# Designing a minibinder for a Winogradskyella PsbP C-terminal domain-containing protein

The target is a PsbP C-terminal domain-containing protein from Winogradskyella.

Target sequence: MKTKITALALLFISTALFGQEGWKTLEQEEYAISYPKDWVSSDQKPQPSIQFLLLADEASQKEDLFRENINLNTEDLGGNDMDVEVYAKKSIDQISMQIPSAEIISNQNIKVDGQDAVAIVWSADFGNGMILKFKQIIITYNQKGYALTFSSSDAEYNQYIEVGDKILNSFKLAR

Starting minibinder: SPIYNNVNIFLIFLLQIKENGEDPEEVLSDMDNGIKRVILEALEEVLEEFEDDDDKEVMRAIAEILKEIIERSER

A model of the two together, with the target as the first chain:
Amino acid sequence: MKTKITALALLFISTALFGQEGWKTLEQEEYAISYPKDWVSSDQKPQPSIQFLLLADEASQKEDLFRENINLNTEDLGGNDMDVEVYAKKSIDQISMQIPSAEIISNQNIKVDGQDAVAIVWSADFGNGMILKFKQIIITYNQKGYALTFSSSDAEYNQYIEVGDKILNSFKLAR
Amino acid sequence: SPIYNNVNIFLIFLLQIKENGEDPEEVLSDMDNGIKRVILEALEEVLEEFEDDDDKEVMRAIAEILKEIIERSER
């Protein structure tokens, strides 16, 4: 009797391993994010505040040399209780100051996994004919700022943003 | 500070230049001068944090190229 119950439990475990078809999960102490198997998690972190860098398949570089990517940047807010709208406004003001060609296309209050967030879409002409477009998800939680950034060439943004949005919206904070 | 979000975009862009084997002077020379200065400041701030000696040497060379490009544009 008891051994048959144990066998049923093993069947449930095997079915739980089939999460999203063709997707991987990057799981850390404070967060998790999921991405398609043909994307790659890069070990290259140009500075410590970048928690991960996800790169699209190298095929994204055959039309142009820009490889679409998603990074997470975190910032310790030093004990400050900062509203996500205030934090996002500081980020937008910096974009406008540092990047004269920048255009803020949209700025929306959203929820990601029940967490208050701000979604920013912006583009800029970097010169030499390269126009880039970004979607950022800004979150403040537990005295940290989180910025998820999907980066794309403008020409390929519409092609990659559907998968990019699914990756961004898979983000979860450990609560 | 919120500025790190935008700085990271530039640093990732520099890594792509390196990985693609592109000529930094060709890619960077026509960029807006304000953007070039932001990239140079960001790179100089984190240059010593690159752990790979090859990457550090490449990024140091890019910083020198940016300095020269900016100086030429200001004459």

All structures and outcomes here are computed predictions, and none has been tested by experiment.

## Helix 1 and the N-terminal loop

Step 1 tries N6→G/Q16→E/E19→D, and the result is a much poorer predicted binder than the start. It cannot be placed reliably on the target. Originally, the binder's Q16 in helix 1 hydrogen-bonds to the backbone of target R67, its E19 bonds to target Q44, and its N6 makes only glancing contact. Glutamate lacks glutamine's donor group, aspartate shortens the reach, and glycine loosens the backbone. Any of these could be responsible.

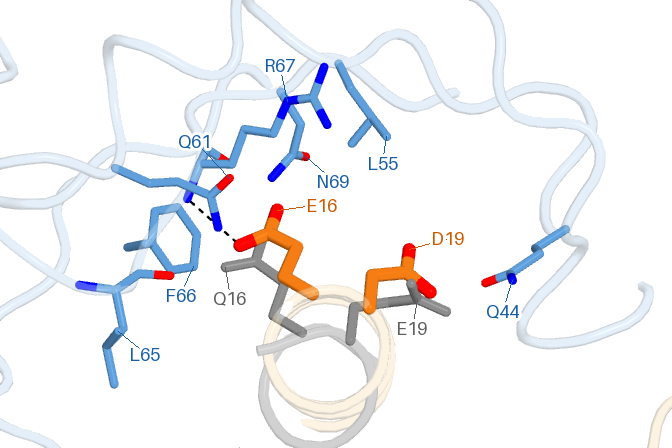
Q16→E and E19→D near target Q44, Q61 and R67, with old side chains gray, new ones orange and target residues blue. Throughout, dashed lines are the polar contacts of just the one model drawn; the text counts only contacts that most of the models share.

In step 2, I3→N leaves predicted binding about the same. This loop residue trades side-chain contact with target Q94 for a backbone hydrogen bond to it, apparently an even exchange. The mutation is not kept.

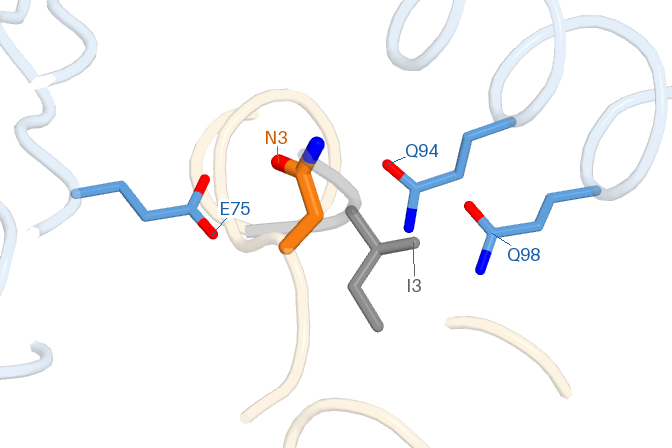
I3→N beside target E75, Q94 and Q98.

Step 3, P2→H, is neither a better nor a poorer predicted binder. Proline rests against target K90 and S91, whereas histidine only brushes target Q94. The proline contacts therefore seem dispensable, but the starting design stays.

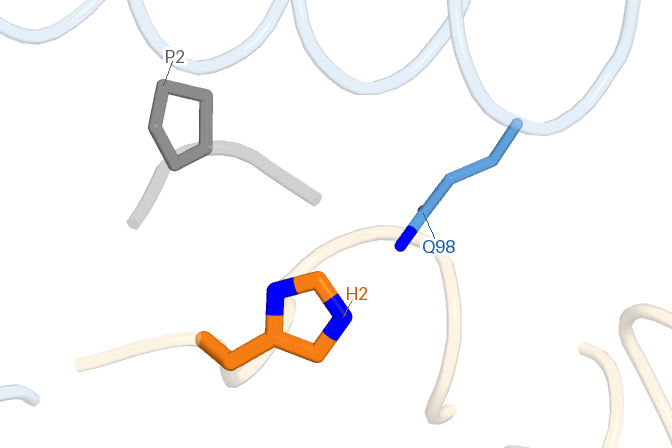
P2→H near target Q98, with the old binder laid onto the new pose.

With I12→Q/E19→Q/E49→M, step 4 gives a far poorer predicted binder. No dependable binding mode emerges. The binder's I12 had sat against L53 and N71 on the target's sheet, where a polar amide may be a bad substitute for a hydrocarbon. However, its E19 also loses its charge, and its E49, at the fringe in helix 3, turns hydrophobic, so the cause is unresolved.

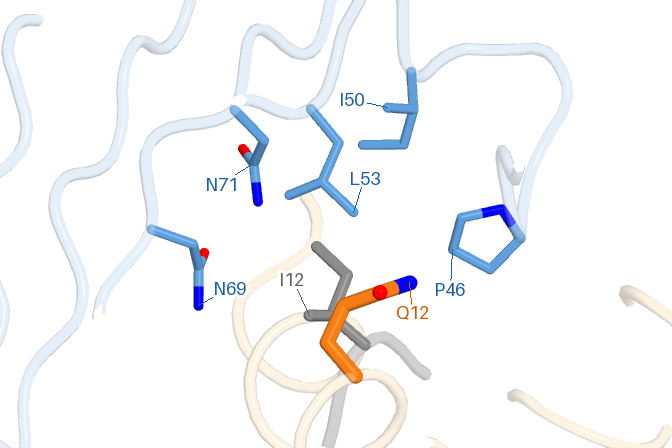
I12→Q among target P46, I50, L53 and N71.

Step 5 combines P2→L/Q16→E/M31→S and is also a much poorer predicted binder. Its position on the target is again uncertain. Serine is too small to reproduce the hydrophobic contact between binder M31 and target F126, and Q16→E once more removes a donor near the backbone of target R67. Step 3 makes the loss of proline a less likely explanation.

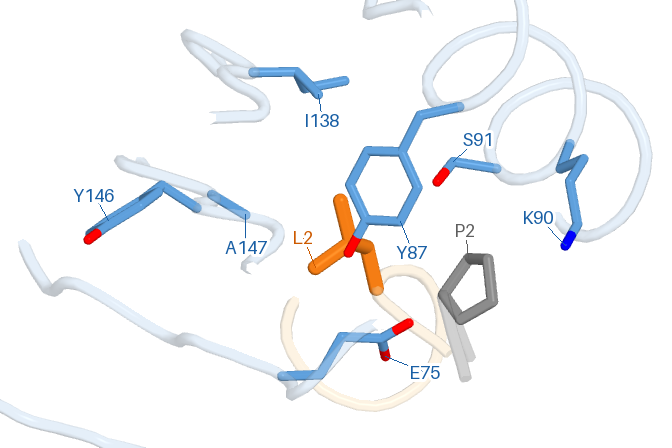
P2→L near target E75, Y87, K90 and S91.

## Facing the target's loops

Step 6 introduces P2→T/L11→I/V27→Y, producing a better predicted binder. In helix 2, the binder's V27 hardly reached target N128, but tyrosine spreads across target L65, F126, N128 and M130. The binder's T2 now meets target E75, while its I11 makes less contact with target P46 and Q47 than leucine did. An aromatic ring covering a largely hydrophobic patch is the most plausible gain, though it is not tested alone. All three mutations carry forward.

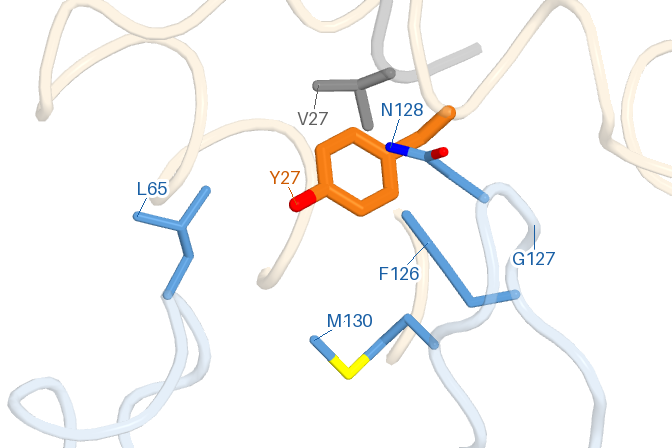
V27→Y with target L65, F126, N128 and M130.

V46→Q, in step 7, makes a better predicted binder than the step 6 design. This helix 3 residue moves its contact from target Q47 to P48. Elsewhere, binder N6 gains a hydrogen bond to the backbone of target S91, and binder I9 and I11 regain target W122 and Q47, respectively. A longer, polar side chain may suit this loop and let helix 1 settle. This becomes the best design so far.

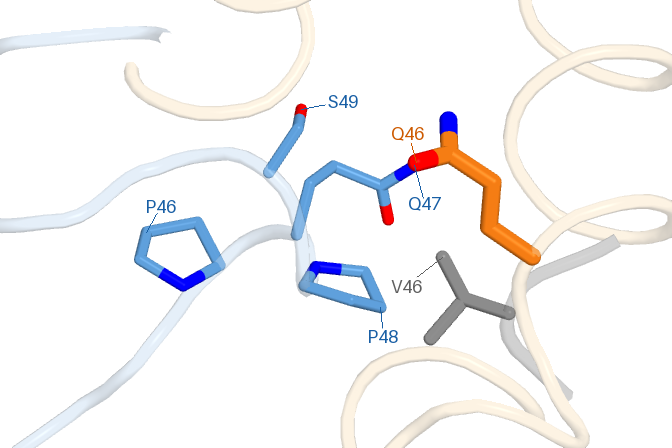
V46→Q beside the target loop from P46 to S49.

## The N-terminus and the start of helix 1

Step 8 returns to I3→N on this new background, with no real change in predicted binding. Asparagine hydrogen-bonds to target E75, which isoleucine only grazed, but binder N6 loses its bond to the backbone of target S91. The two effects may cancel, and the step 7 design stays.

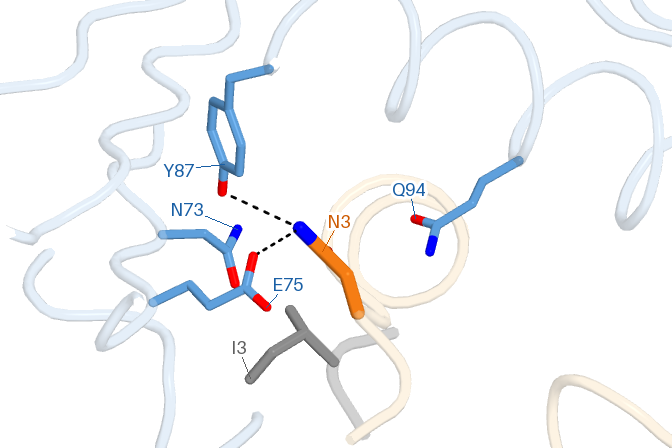
I3→N near target N73, E75, Y87 and Q94.

For step 9 the mutations are Y4→N/V7→F/I62→V, and the design is a much poorer predicted binder. Binder N4 and F7 actually add contact, with target Q94 and Q98 respectively, while position 62 in helix 4 stays off the interface. Binder N5, N6 and F10 all lose contacts, which could reflect crowding by the new ring or weaker packing within the binder. These changes don't clearly account for so large a drop.

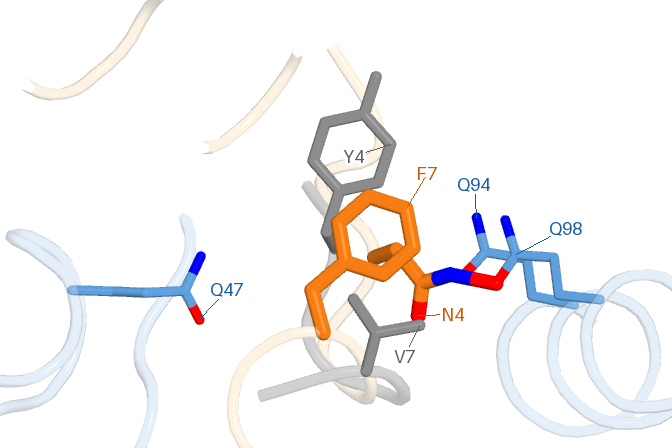
Y4→N and V7→F near target Q47, Q94 and Q98.

Step 10 makes the single mutation I11→M and yields a poorer predicted binder. Isoleucine leans on target Q47, whereas methionine only skims target P46. The binder's F10 and L14 also lose hold of target L132 and F126, respectively, despite some gains nearby. A compact, branched side chain may brace helix 1 better than flexible methionine.

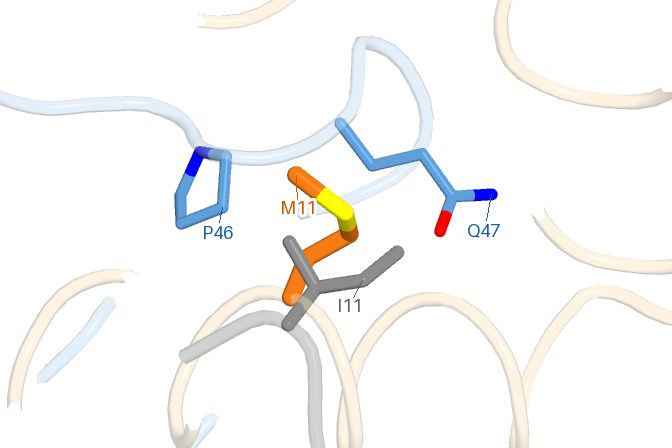
I11→M next to target P46 and Q47.

## The hydrophobic centre and its polar rim

I9→W/L15→Y/V38→A, step 11, is a far poorer predicted binder than the best design so far. The binder's I9 fits against W122, F134 and T149 on the target's sheet. Tryptophan gives up T149 and reaches target F126 and L132 instead, and binder N8 switches its hydrogen bond from target N73 to N71. Binder Y15 adds contact with target Q44, while binder A38 no longer reaches target Q98. The bulky indole may displace helix 1, but the other mutations could contribute.

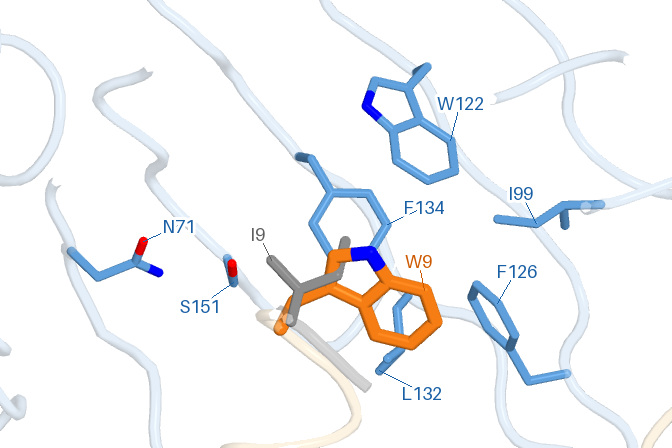
I9→W among target W122, F126, L132 and F134.

Step 12 tests I3→N/Q16→E/E22→I, which turns out to be a much poorer predicted binder. The binder's E16 forms a salt bridge with target R67 and a hydrogen bond to target Q61, but the bond to the R67 backbone disappears. The whole binder shifts, and its N8 and I9 lose target N73 and W122. Its N3 makes only faint contact, and its I22 touches target L65 as glutamate did.

Every design carrying Q16→E has fallen sharply, though always alongside other mutations. A salt bridge apparently need not make up for a lost backbone hydrogen bond.

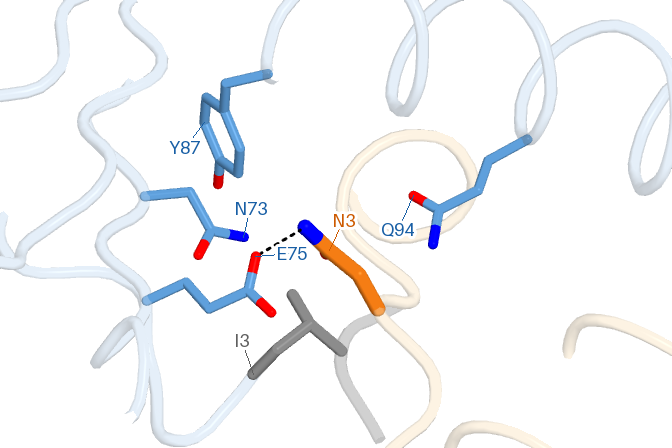
I3→N with target N73, E75, Y87 and Q94.

In step 13, N5→H/L14→I/D30→F gives a poorer predicted binder. Histidine keeps asparagine's contacts and adds target Y87 and a hydrogen bond to target S91. However, binder I14 loses the contact leucine made with target F126, and binder F30 cannot make aspartate's hydrogen bond to the backbone of target N128. Those losses along the target's F126 to N128 segment plausibly outweigh the gain.

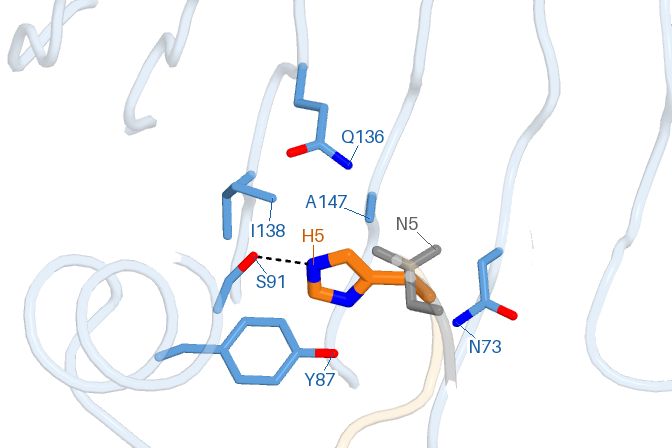
N5→H near target N73, Y87, S91 and A147.

Step 14 brings together I3→N/L15→Y/I35→L, and this is a better predicted binder. Binder N3 hydrogen-bonds to target E75 and, through its backbone, to target Q94 and Q98. Binder Y15 keeps leucine's contact with target P46 and adds a hydrogen bond to target Q44, a good match for a ring with a polar tip. In helix 3, binder L35 retains target I99 but lets go of P100.

I3→N was neutral alone and L15→Y also appeared in step 11, so the gain may depend on the combination. All three are kept in the new best design so far.

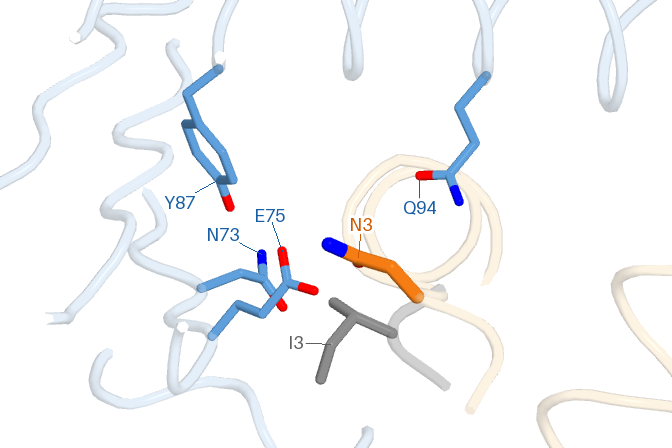
I3→N alongside target N73, E75, Y87 and Q94.

With N5→I in step 15, the design is an equally good predicted binder. Both side chains lie against target N73, so this loop position seems not to need an amide. Asparagine is retained.

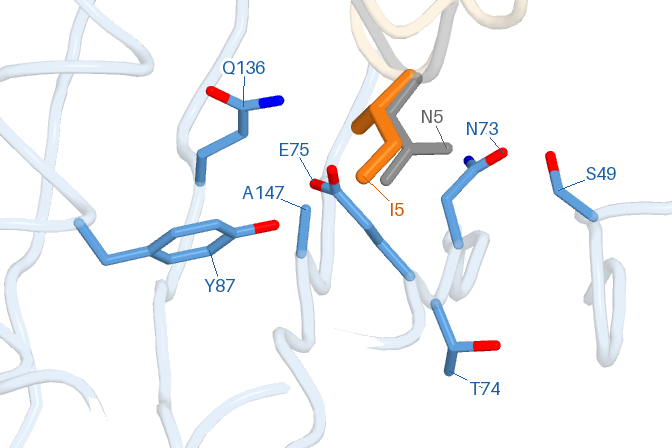
N5→I near target N73, E75, Y87 and A147.

## Helix 1 against the target's sheet

Step 16, N8→I/F10→L/V38→R, produces a poorer predicted binder. Isoleucine occupies roughly the place of binder N8 but cannot make its hydrogen bonds to target S49 and N73. Binder F10 had nestled among target I99, W122, A124, F126, L132 and F134, and leucine keeps only F126. Binder R38 touches target Q98 much as valine did. Lost polar anchoring, reduced packing or both could explain the drop.

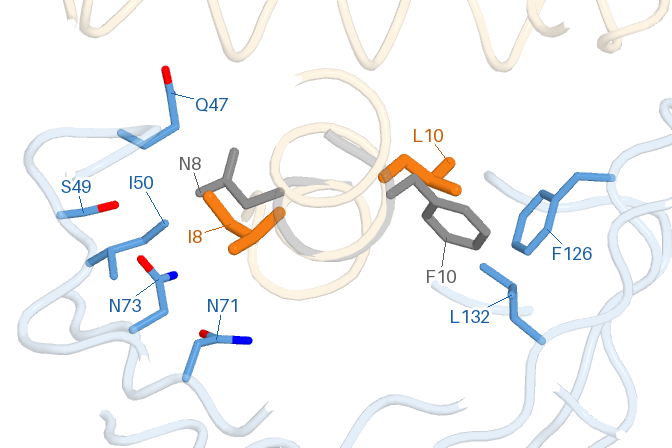
N8→I and F10→L with target S49, N73, F126 and L132.

A poorer predicted binder also comes from step 17, N8→A/I12→K/F50→Y. Alanine again removes the hydrogen bonds of binder N8. Binder K12 bonds to target N69, N71 and S151 but abandons target L53, and burying its charge is probably costly. Binder Y50 adds a hydrogen bond to the backbone of target P46. The new bonds do not rescue this combination.

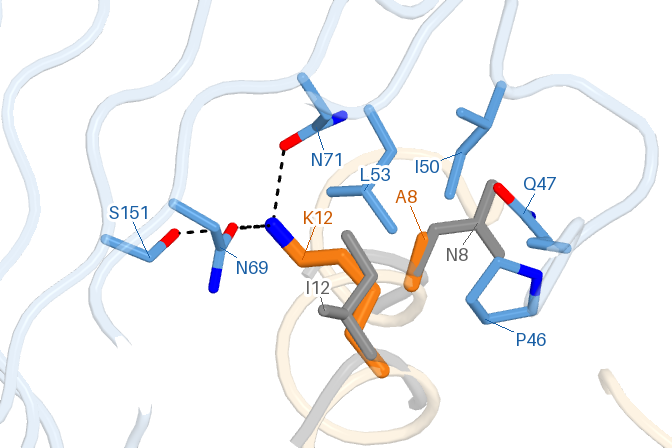
I12→K and N8→A among target Q47, L53, N69, N71 and S151.

Step 18 applies F10→L/F13→V/F50→Y and is about as good a predicted binder as the best design so far. Binder L10 still reaches target I99, F126 and F134, and binder V13 keeps target F66, F126 and L132. Binder Y50 hydrogen-bonds to target Q47, perhaps offsetting the reduced packing and the lost bond between binder N8 and target N73.

Since F10→L and F50→Y are tolerated here, suspicion in steps 16 and 17 shifts toward the other mutations, especially the replacement of N8 common to both. Nothing from this step is kept.

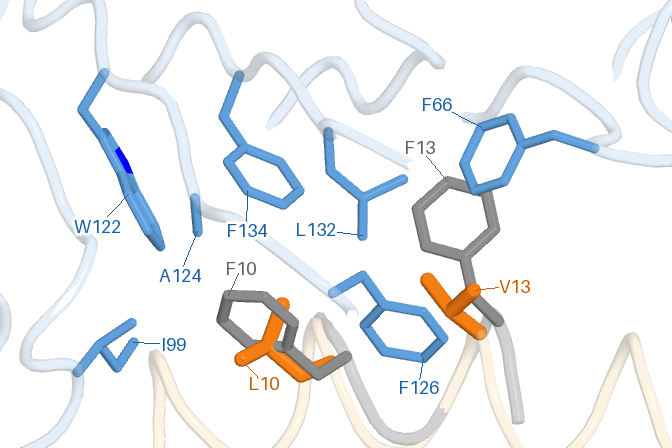
F13→V and F10→L among target F66, I99, F126, L132 and F134.

## The whole interface

The best design overall is the one from step 14, a far better predicted binder than the start, with a confidently modelled interface. It carries P2→T/I3→N/L11→I/L15→Y/V27→Y/I35→L/V46→Q.

Final sequence: STNYNNVNIFIIFLYQIKENGEDPEEYLSDMDNGLKRVILEALEEQLEEFEDDDDKEVMRAIAEILKEIIERSER

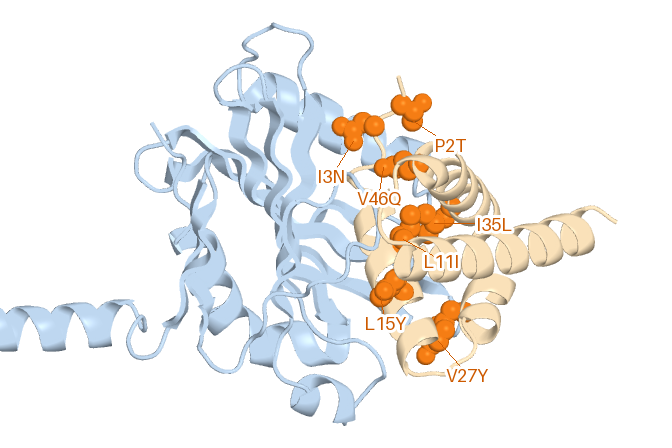
The final complex, with the target pale blue, the binder pale orange and side chains that differ from the start as orange spheres.

The predictions favor a hydrophobic face on helix 1, with binder I9, F10, I12, F13 and L14 covering the target's sheet around L53, W122, F126, L132 and F134. Smaller hydrophobic residues can be accommodated at binder positions 10 and 13, at least alongside Y50. Around that face, they favor neutral amides at binder positions 8 and 16, bonding to target S49 and N73 and to the R67 backbone.

At the edges, the preferred design has binder Y27 over target F126 and M130, binder D30 bonding to the target's N128 backbone, and binder Y15 reaching target Q44. Single mutations support glutamine over valine at binder position 46 and isoleucine over methionine at 11, while positions 2, 3 and 5 allow some variety.

The predictions argue against glutamate at binder position 16, tryptophan at 9, polar or charged residues at 12, and removing the amide at 8, although each was tested only in combination. They favor added contacts that leave helix 1 seated on the sheet with its polar anchors in place.